Target, a bacterial methylated-DNA--[protein]-cysteine S-methyltransferase: MFNIGGCSFPGVSRELPVSENYRKIWEVVRRIPPGKVATYGQVARLAGLGGQARMAGYALHAAPEEIGIPWHRVINARGQISLPRENGQYDLQKTLLEAEGIVFRNETVDLQRYRWRPEQENN

Starting nanobody, numbered sequentially rather than by an antibody scheme: QVQLVESGGGLVQPRGSLRLSCAASGFRLAYSLVSWYRQAPGKEREMVSTIVPGVDKKNYSDSVKGRFTISRDNAKNTVYLHMNSLKPEDTAVYYCNAWSRRYNPWGQGTQVTVSS

Co-folded model of the target and the binder:
Amino acid sequence: MFNIGGCSFPGVSRELPVSENYRKIWEVVRRIPPGKVATYGQVARLAGLGGQARMAGYALHAAPEEIGIPWHRVINARGQISLPRENGQYDLQKTLLEAEGIVFRNETVDLQRYRWRPEQENN
Amino acid sequence: QVQLVESGGGLVQPRGSLRLSCAASGFRLAYSLVSWYRQAPGKEREMVSTIVPGVDKKNYSDSVKGRFTISRDNAKNTVYLHMNSLKPEDTAVYYCNAWSRRYNPWGQGTQVTVSS
Repeated sequence: MFNIGGCSFPGVSRELPVSENYRKIWEVVRRIPPGKVATYGQVARLAGLGGQARMAGYALHAAPEEIGIPWHRVINARGQISLPRENGQYDLQKTLLEAEGIVFRNETVDLQRYRWRPEQENN
Repeated sequence: QVQLVESGGGLVQPRGSLRLSCAASGFRLAYSLVSWYRQAPGKEREMVSTIVPGVDKKNYSDSVKGRFTISRDNAKNTVYLHMNSLKPEDTAVYYCNAWSRRYNPWGQGTQVTVSS
């Protein structure tokens, strides 16, 4: 869960060398194909950081806009967008996913249908 | 600093064509939803066209369908609006807007004037 309005991030520097853990997370996110989603826990596990779903969330929040990763393809384990509805961030993520063919039912994505399965990428 | 700059506006005769450009700096358009809006004097700003990143899904208002085409060049970090078959009612200031994860900037606008 990220809350920009109620919390500062002491000790986090966005312009200095990024931790190797954040880079690993960003490279996993870059691999998620259009029309698929991954959960924060899945991204962390694939980055070699199993059990650290919150780290994946922090890494996505800290990602510089200049690196251009498909941040919108990461959702929570309930199949839901975690971004707040204020400032349109929820709606933006939903719009991007719907444009890729993902269907929401009651604000939820069917993970059995849409979850990225990288172990099955040998087409 | 995050900025959008529109260009390509001008005076054109009816049935003419113009290409507008929206160039971004300080962030990348690769995963931004980019829209063109326009505002004529005394009227509300209205959406003209939208392009969704990745799959390049394009939407147009009914008033411009078939006449306007939106496109994106990620290498130049720029979105275009190709306007054909221009009519006097297309006269307006045209704005681009980008919705990115962190930013939602607007450009300053570029004037398009269609006259006889």

The site is largely helical. The binder's CDR3 meets the target around H61, E65, W71, Q89 and L92, CDR1 lies along E65 to H72, and CDR2 rests on L96 and A99. Every structure and outcome here comes from a prediction, not an experiment. Each trial modifies the incumbent, the best design so far, and is compared with it.

## Trial 1: R102K

R102K, in CDR3, ranks about level with the start, which remains the incumbent. Like arginine, lysine hydrogen-bonds to the backbone of target H61 and A63 and lies against E65. Either long, positive side chain appears to serve.

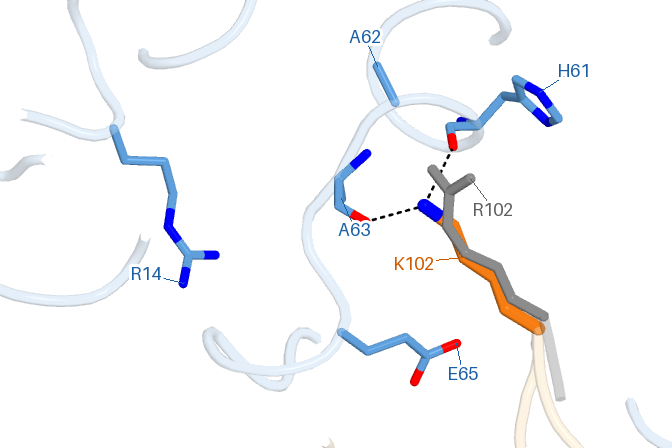
R102K near target H61, A63 and E65, with the old side chain gray, the new one orange and target residues blue. Each close-up shows one of several predicted models, with close polar atoms joined by dashes; the text goes by what most predictions agree on, which may be fewer bonds.

## Trial 2: R101L

R101L leaves computed binding essentially unchanged and is not kept. This CDR3 arginine donates hydrogen bonds to the backbone of target L60, H61 and A63. Leucine cannot, but it retains the W71 contact and the backbone bond to Q89, and adds packing against Q89, which may compensate.

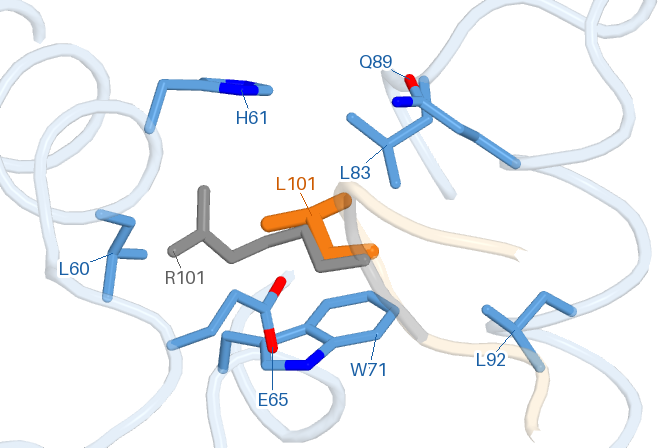
R101L with target L60, H61, W71 and Q89.

## Trial 3: V52R

V52R ranks far worse. The CDR2 valine sits against target A99, whereas the arginine variant has no reliable placement on the target. A long, charged side chain probably fits poorly at this small nonpolar contact.

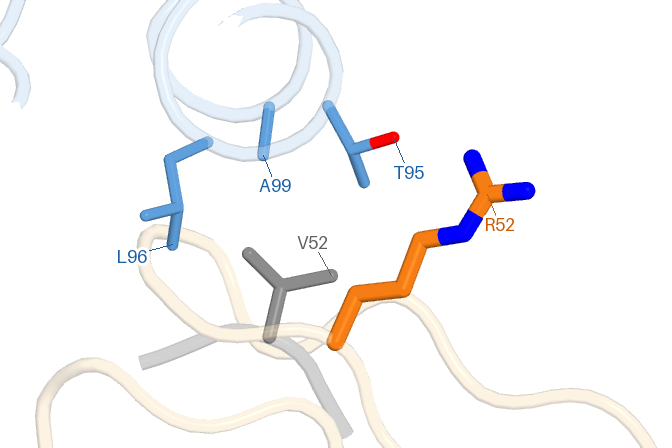
V52R beside target T95, L96 and A99.

## Trial 4: Y31L+S100V

With Y31L+S100V, computed binding falls sharply, and the complex becomes uncertain. Y31 in CDR1 covers target G68, I69, P70 and H72, while S100 in CDR3 only grazes E65 and L92. Losing the broad ring could matter, as could adding a branched valine; the pair leaves this unresolved.

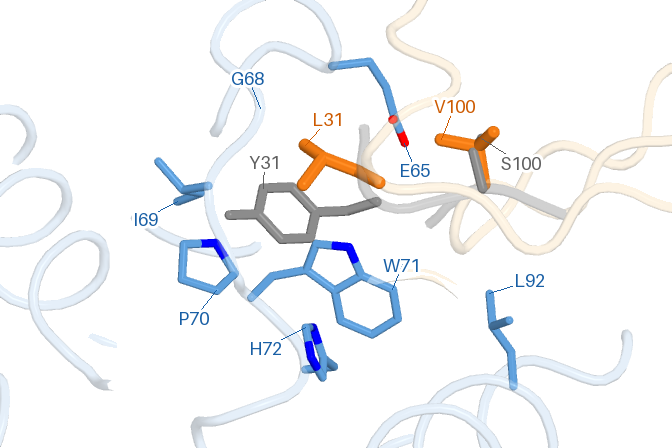
Y31L+S100V laid onto the earlier pose, near target E65, G68, P70 and L92.

## Trial 5: S32Y

S32Y outperforms the start in silico and becomes the incumbent. The CDR1 serine has no consistent partner, and tyrosine only brushes target E65, but other contacts shift. Binder Y31 trades I69 and P70 for E66, R28 leaves E66, and V55 reaches E100. The gain may come from this resettling.

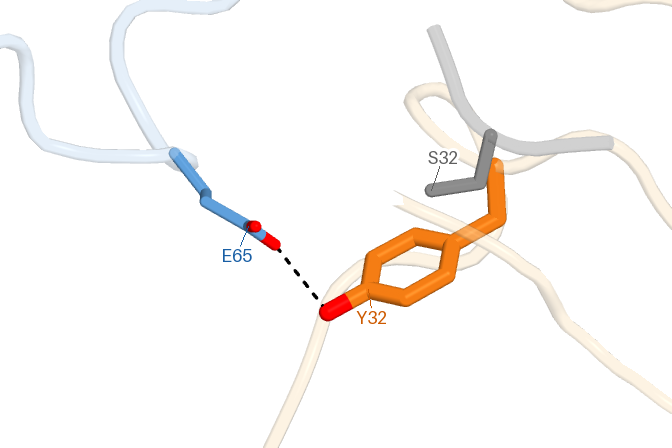
S32Y next to target E65.

## Trial 6: Y31H+S100N

Y31H+S100N underperforms by a wide margin, with no dependable binding mode. In the incumbent, Y31 lies along target E65, E66 and G68 and hydrogen-bonds to the E66 backbone, while S100 bonds to E65. Both replacements can form hydrogen bonds, so size or geometry may be the problem at either position.

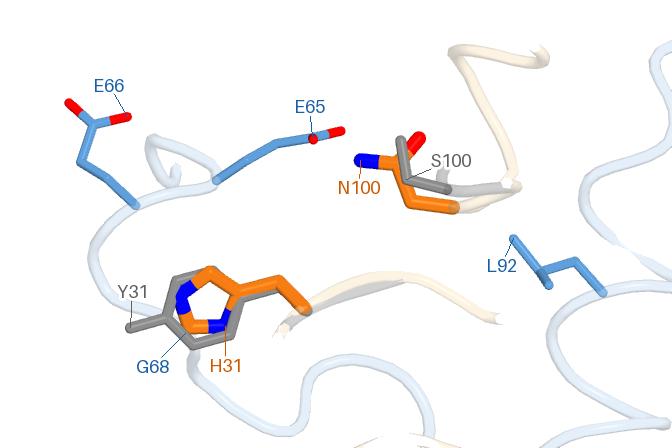
Y31H+S100N laid onto the earlier pose, near target E65, E66 and G68.

## Trial 7: R101L

R101L, now alongside Y32, ranks much worse. Arginine here bonds to the backbone of target L60 and H61 and rests against H61, W71 and Q89; the leucine variant cannot be placed with confidence. The same swap is neutral in the starting design, so the resettled interface may depend more on arginine.

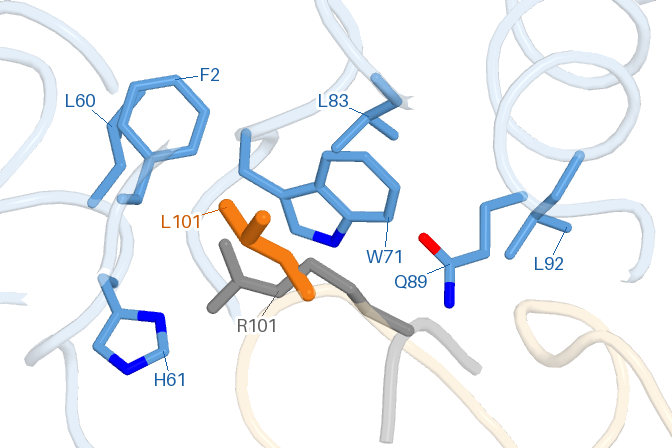
R101L among target L60, H61, W71 and Q89.

## Trial 8: L33V+S100V

Computed binding drops steeply with L33V+S100V, and the pose is unresolved. L33 in CDR1 meets a mostly nonpolar helix face at target L92, T95 and L96, which the shorter valine may not reach. The second swap removes S100's bond to E65 and adds bulk. Neither effect is isolated.

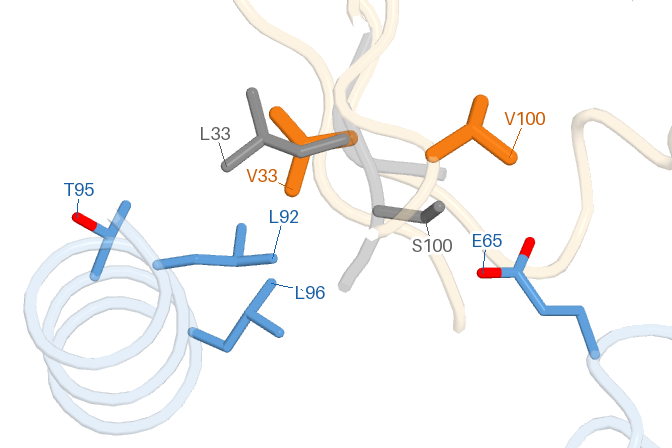
L33V+S100V laid onto the earlier pose, near target E65, L92, T95 and L96.

## Trial 9: R28I

R28I ranks far below the incumbent and yields no trustworthy complex. This CDR1 arginine has no stable target partner in the incumbent, so contacts do not explain the loss. Loop shape or longer-range attraction to the nearby glutamates might contribute.

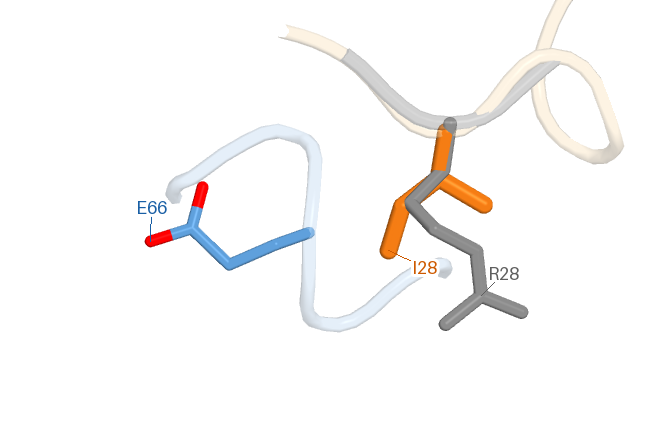
R28I laid onto the earlier pose, near target E66.

## Trial 10: R101H

R101H underperforms heavily in silico, leaving the binder's placement in doubt. Histidine is shorter than arginine and mostly uncharged. Like leucine in this background, it probably cannot both reach the backbone of target L60 and H61 and cover W71 and Q89.

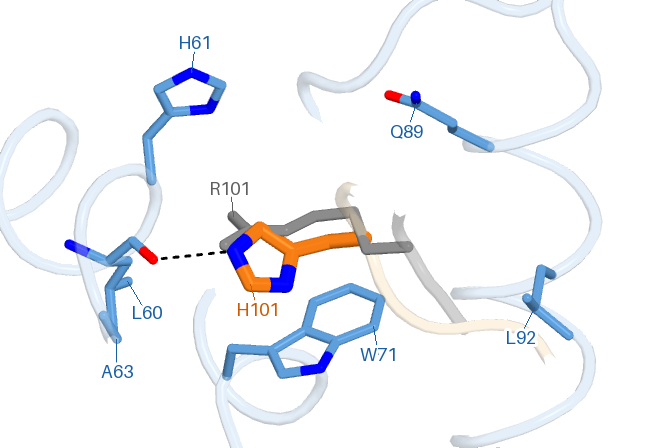
R101H with target L60, H61, W71 and Q89.

## Trial 11: G54D+V55I

Computed binding goes up with G54D+V55I, and both CDR2 swaps are carried forward. Where glycine has no regular contact, aspartate forms a salt bridge with target R73, though it also approaches the like-charged E100. Isoleucine keeps valine's contacts with P34 and E100, and binder R102 gains a salt bridge to E65. Neither swap can be credited alone.

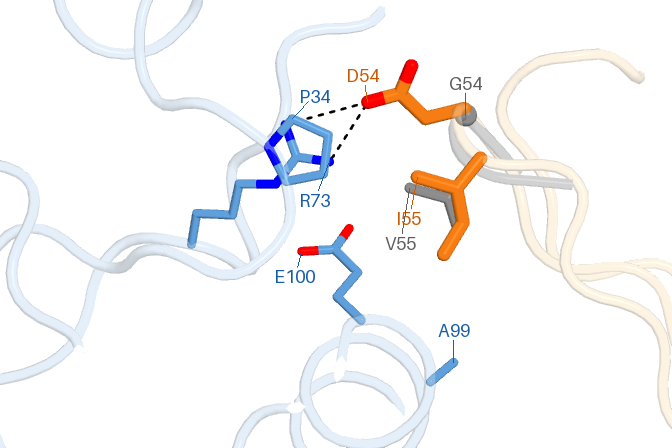
G54D+V55I facing target P34, R73 and E100.

## Trial 12: W99L+R101L

W99L+R101L ranks much worse. In CDR3, W99 spans target G88, D91 and L92, whereas leucine touches only L92. L101 still meets W71 and Q89 but loses the H61 contact and the hydrogen bonds to L60 and Q89. Both swaps thin the interface, and their shares of the loss are unknown.

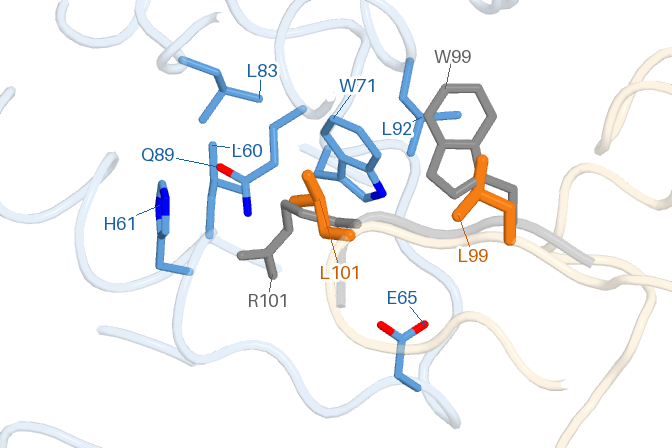
W99L+R101L near target H61, W71, Q89 and L92.

## Trial 13: I55N

I55N sends computed binding far down, and no convincing pose emerges. Isoleucine nestles against target P34 and E100. Polar asparagine is presumably a poor partner for the proline ring and the glutamate's carbon chain.

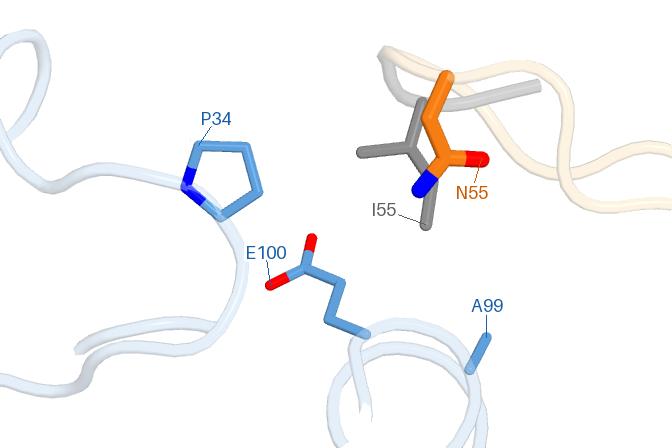
I55N laid onto the earlier pose, beside target P34 and E100.

## Trial 14: Y32H+L33F

Y32H+L33F underperforms badly in silico, with the docking uncertain. Y32 skims target E65, and L33 fits against L92 and L96. Histidine shortens the reach toward the glutamate, while phenylalanine may crowd the helix. Either could be responsible.

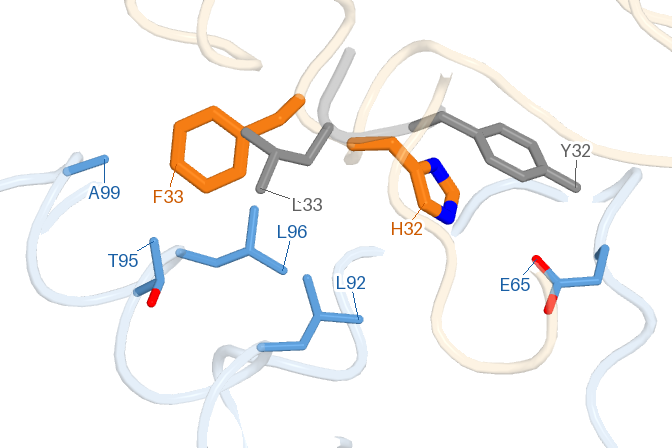
Y32H+L33F near target E65, L92 and L96.

## Trial 15: K57T

K57T ranks far worse. Threonine preserves this CDR2 lysine's contact with target A99 and even adds a hydrogen bond to its backbone, so the contacts do not account for the result. Losing a positive charge near target E98 and E100 is one possible cause.

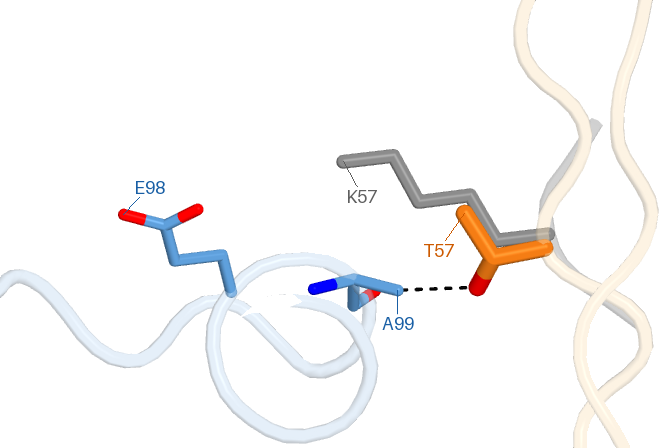
K57T beside target E98 and A99.

## Trial 16: I55A

With I55A, computed binding declines steeply and the complex is no longer well defined. Alanine is nonpolar but probably too short to reach target P34 and E100. Together with the asparagine result, this suggests that the position needs hydrophobic bulk.

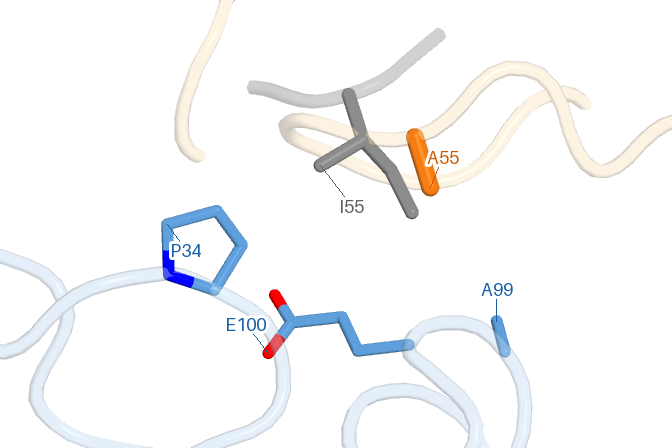
I55A laid onto the earlier pose, beside target P34 and E100.

## Trial 17: S100G

S100G ranks better and becomes the incumbent. Serine's hydrogen bond to target E65 disappears, and the glycine backbone bonds to Q89. Binder Y32 now bonds to E65, and Y31 regains its E65 contact and its bond to the E66 backbone. Packing is lost between binder L33 and L92, K57 and A99, and W99 and G88. Removing the side chain may let the loops settle more favorably, consistent with the poor ranking of every pair containing a larger residue here.

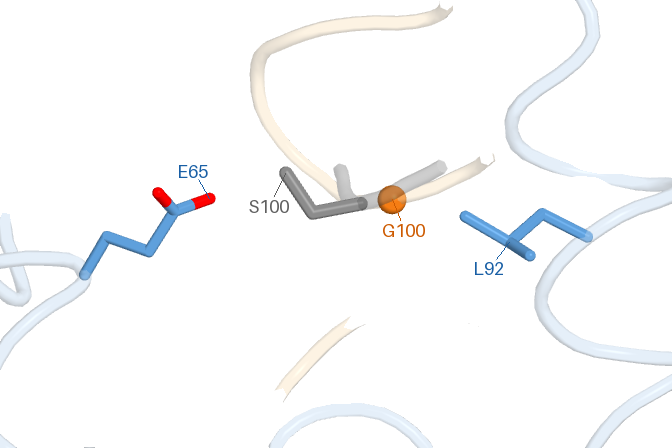
S100G near target E65 and L92.

## What the predictions favor

The best design carries S32Y+G54D+V55I+S100G, ranks far above the start and has a confidently predicted interface.

Final sequence: QVQLVESGGGLVQPRGSLRLSCAASGFRLAYYLVSWYRQAPGKEREMVSTIVPDIDKKNYSDSVKGRFTISRDNAKNTVYLHMNSLKPEDTAVYYCNAWGRRYNPWGQGTQVTVSS

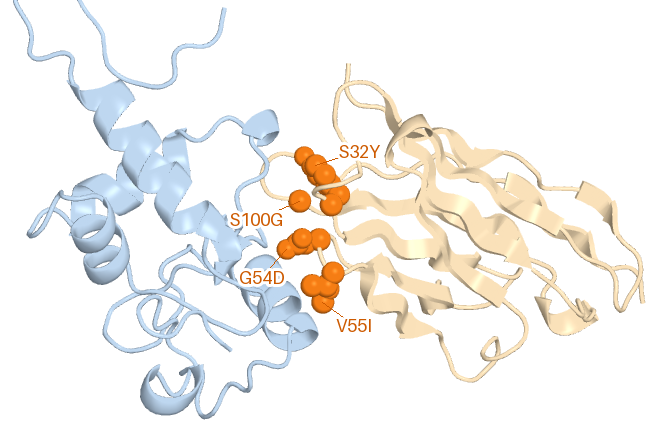
The final complex, with the target pale blue, the binder pale orange and side chains that differ from the start as orange spheres.

Around target E65 and E66, the predictions favor tyrosines at binder positions 31 and 32, offering both ring surface and hydrogen bonds. In CDR3 they favor glycine at 100 and arginine at 101, reaching target L60, W71 and Q89. Position 102 accepts arginine or lysine, though this is tested only in the starting design.

The helix running from target D91 to A99 is covered by binder W99, L33, P53 and a compact V52. Support for W99 and L33, as for Y31, comes from paired swaps, and P53 is never varied. Nearby, a branched hydrophobic residue at 55 suits target P34, with aspartate at 54 facing R73.

The predictions argue against arginine at 52, small or polar residues at 55, and shortening R101 once Y32 is present. They also favor retaining R28 and K57, whose value is not evident from contacts alone.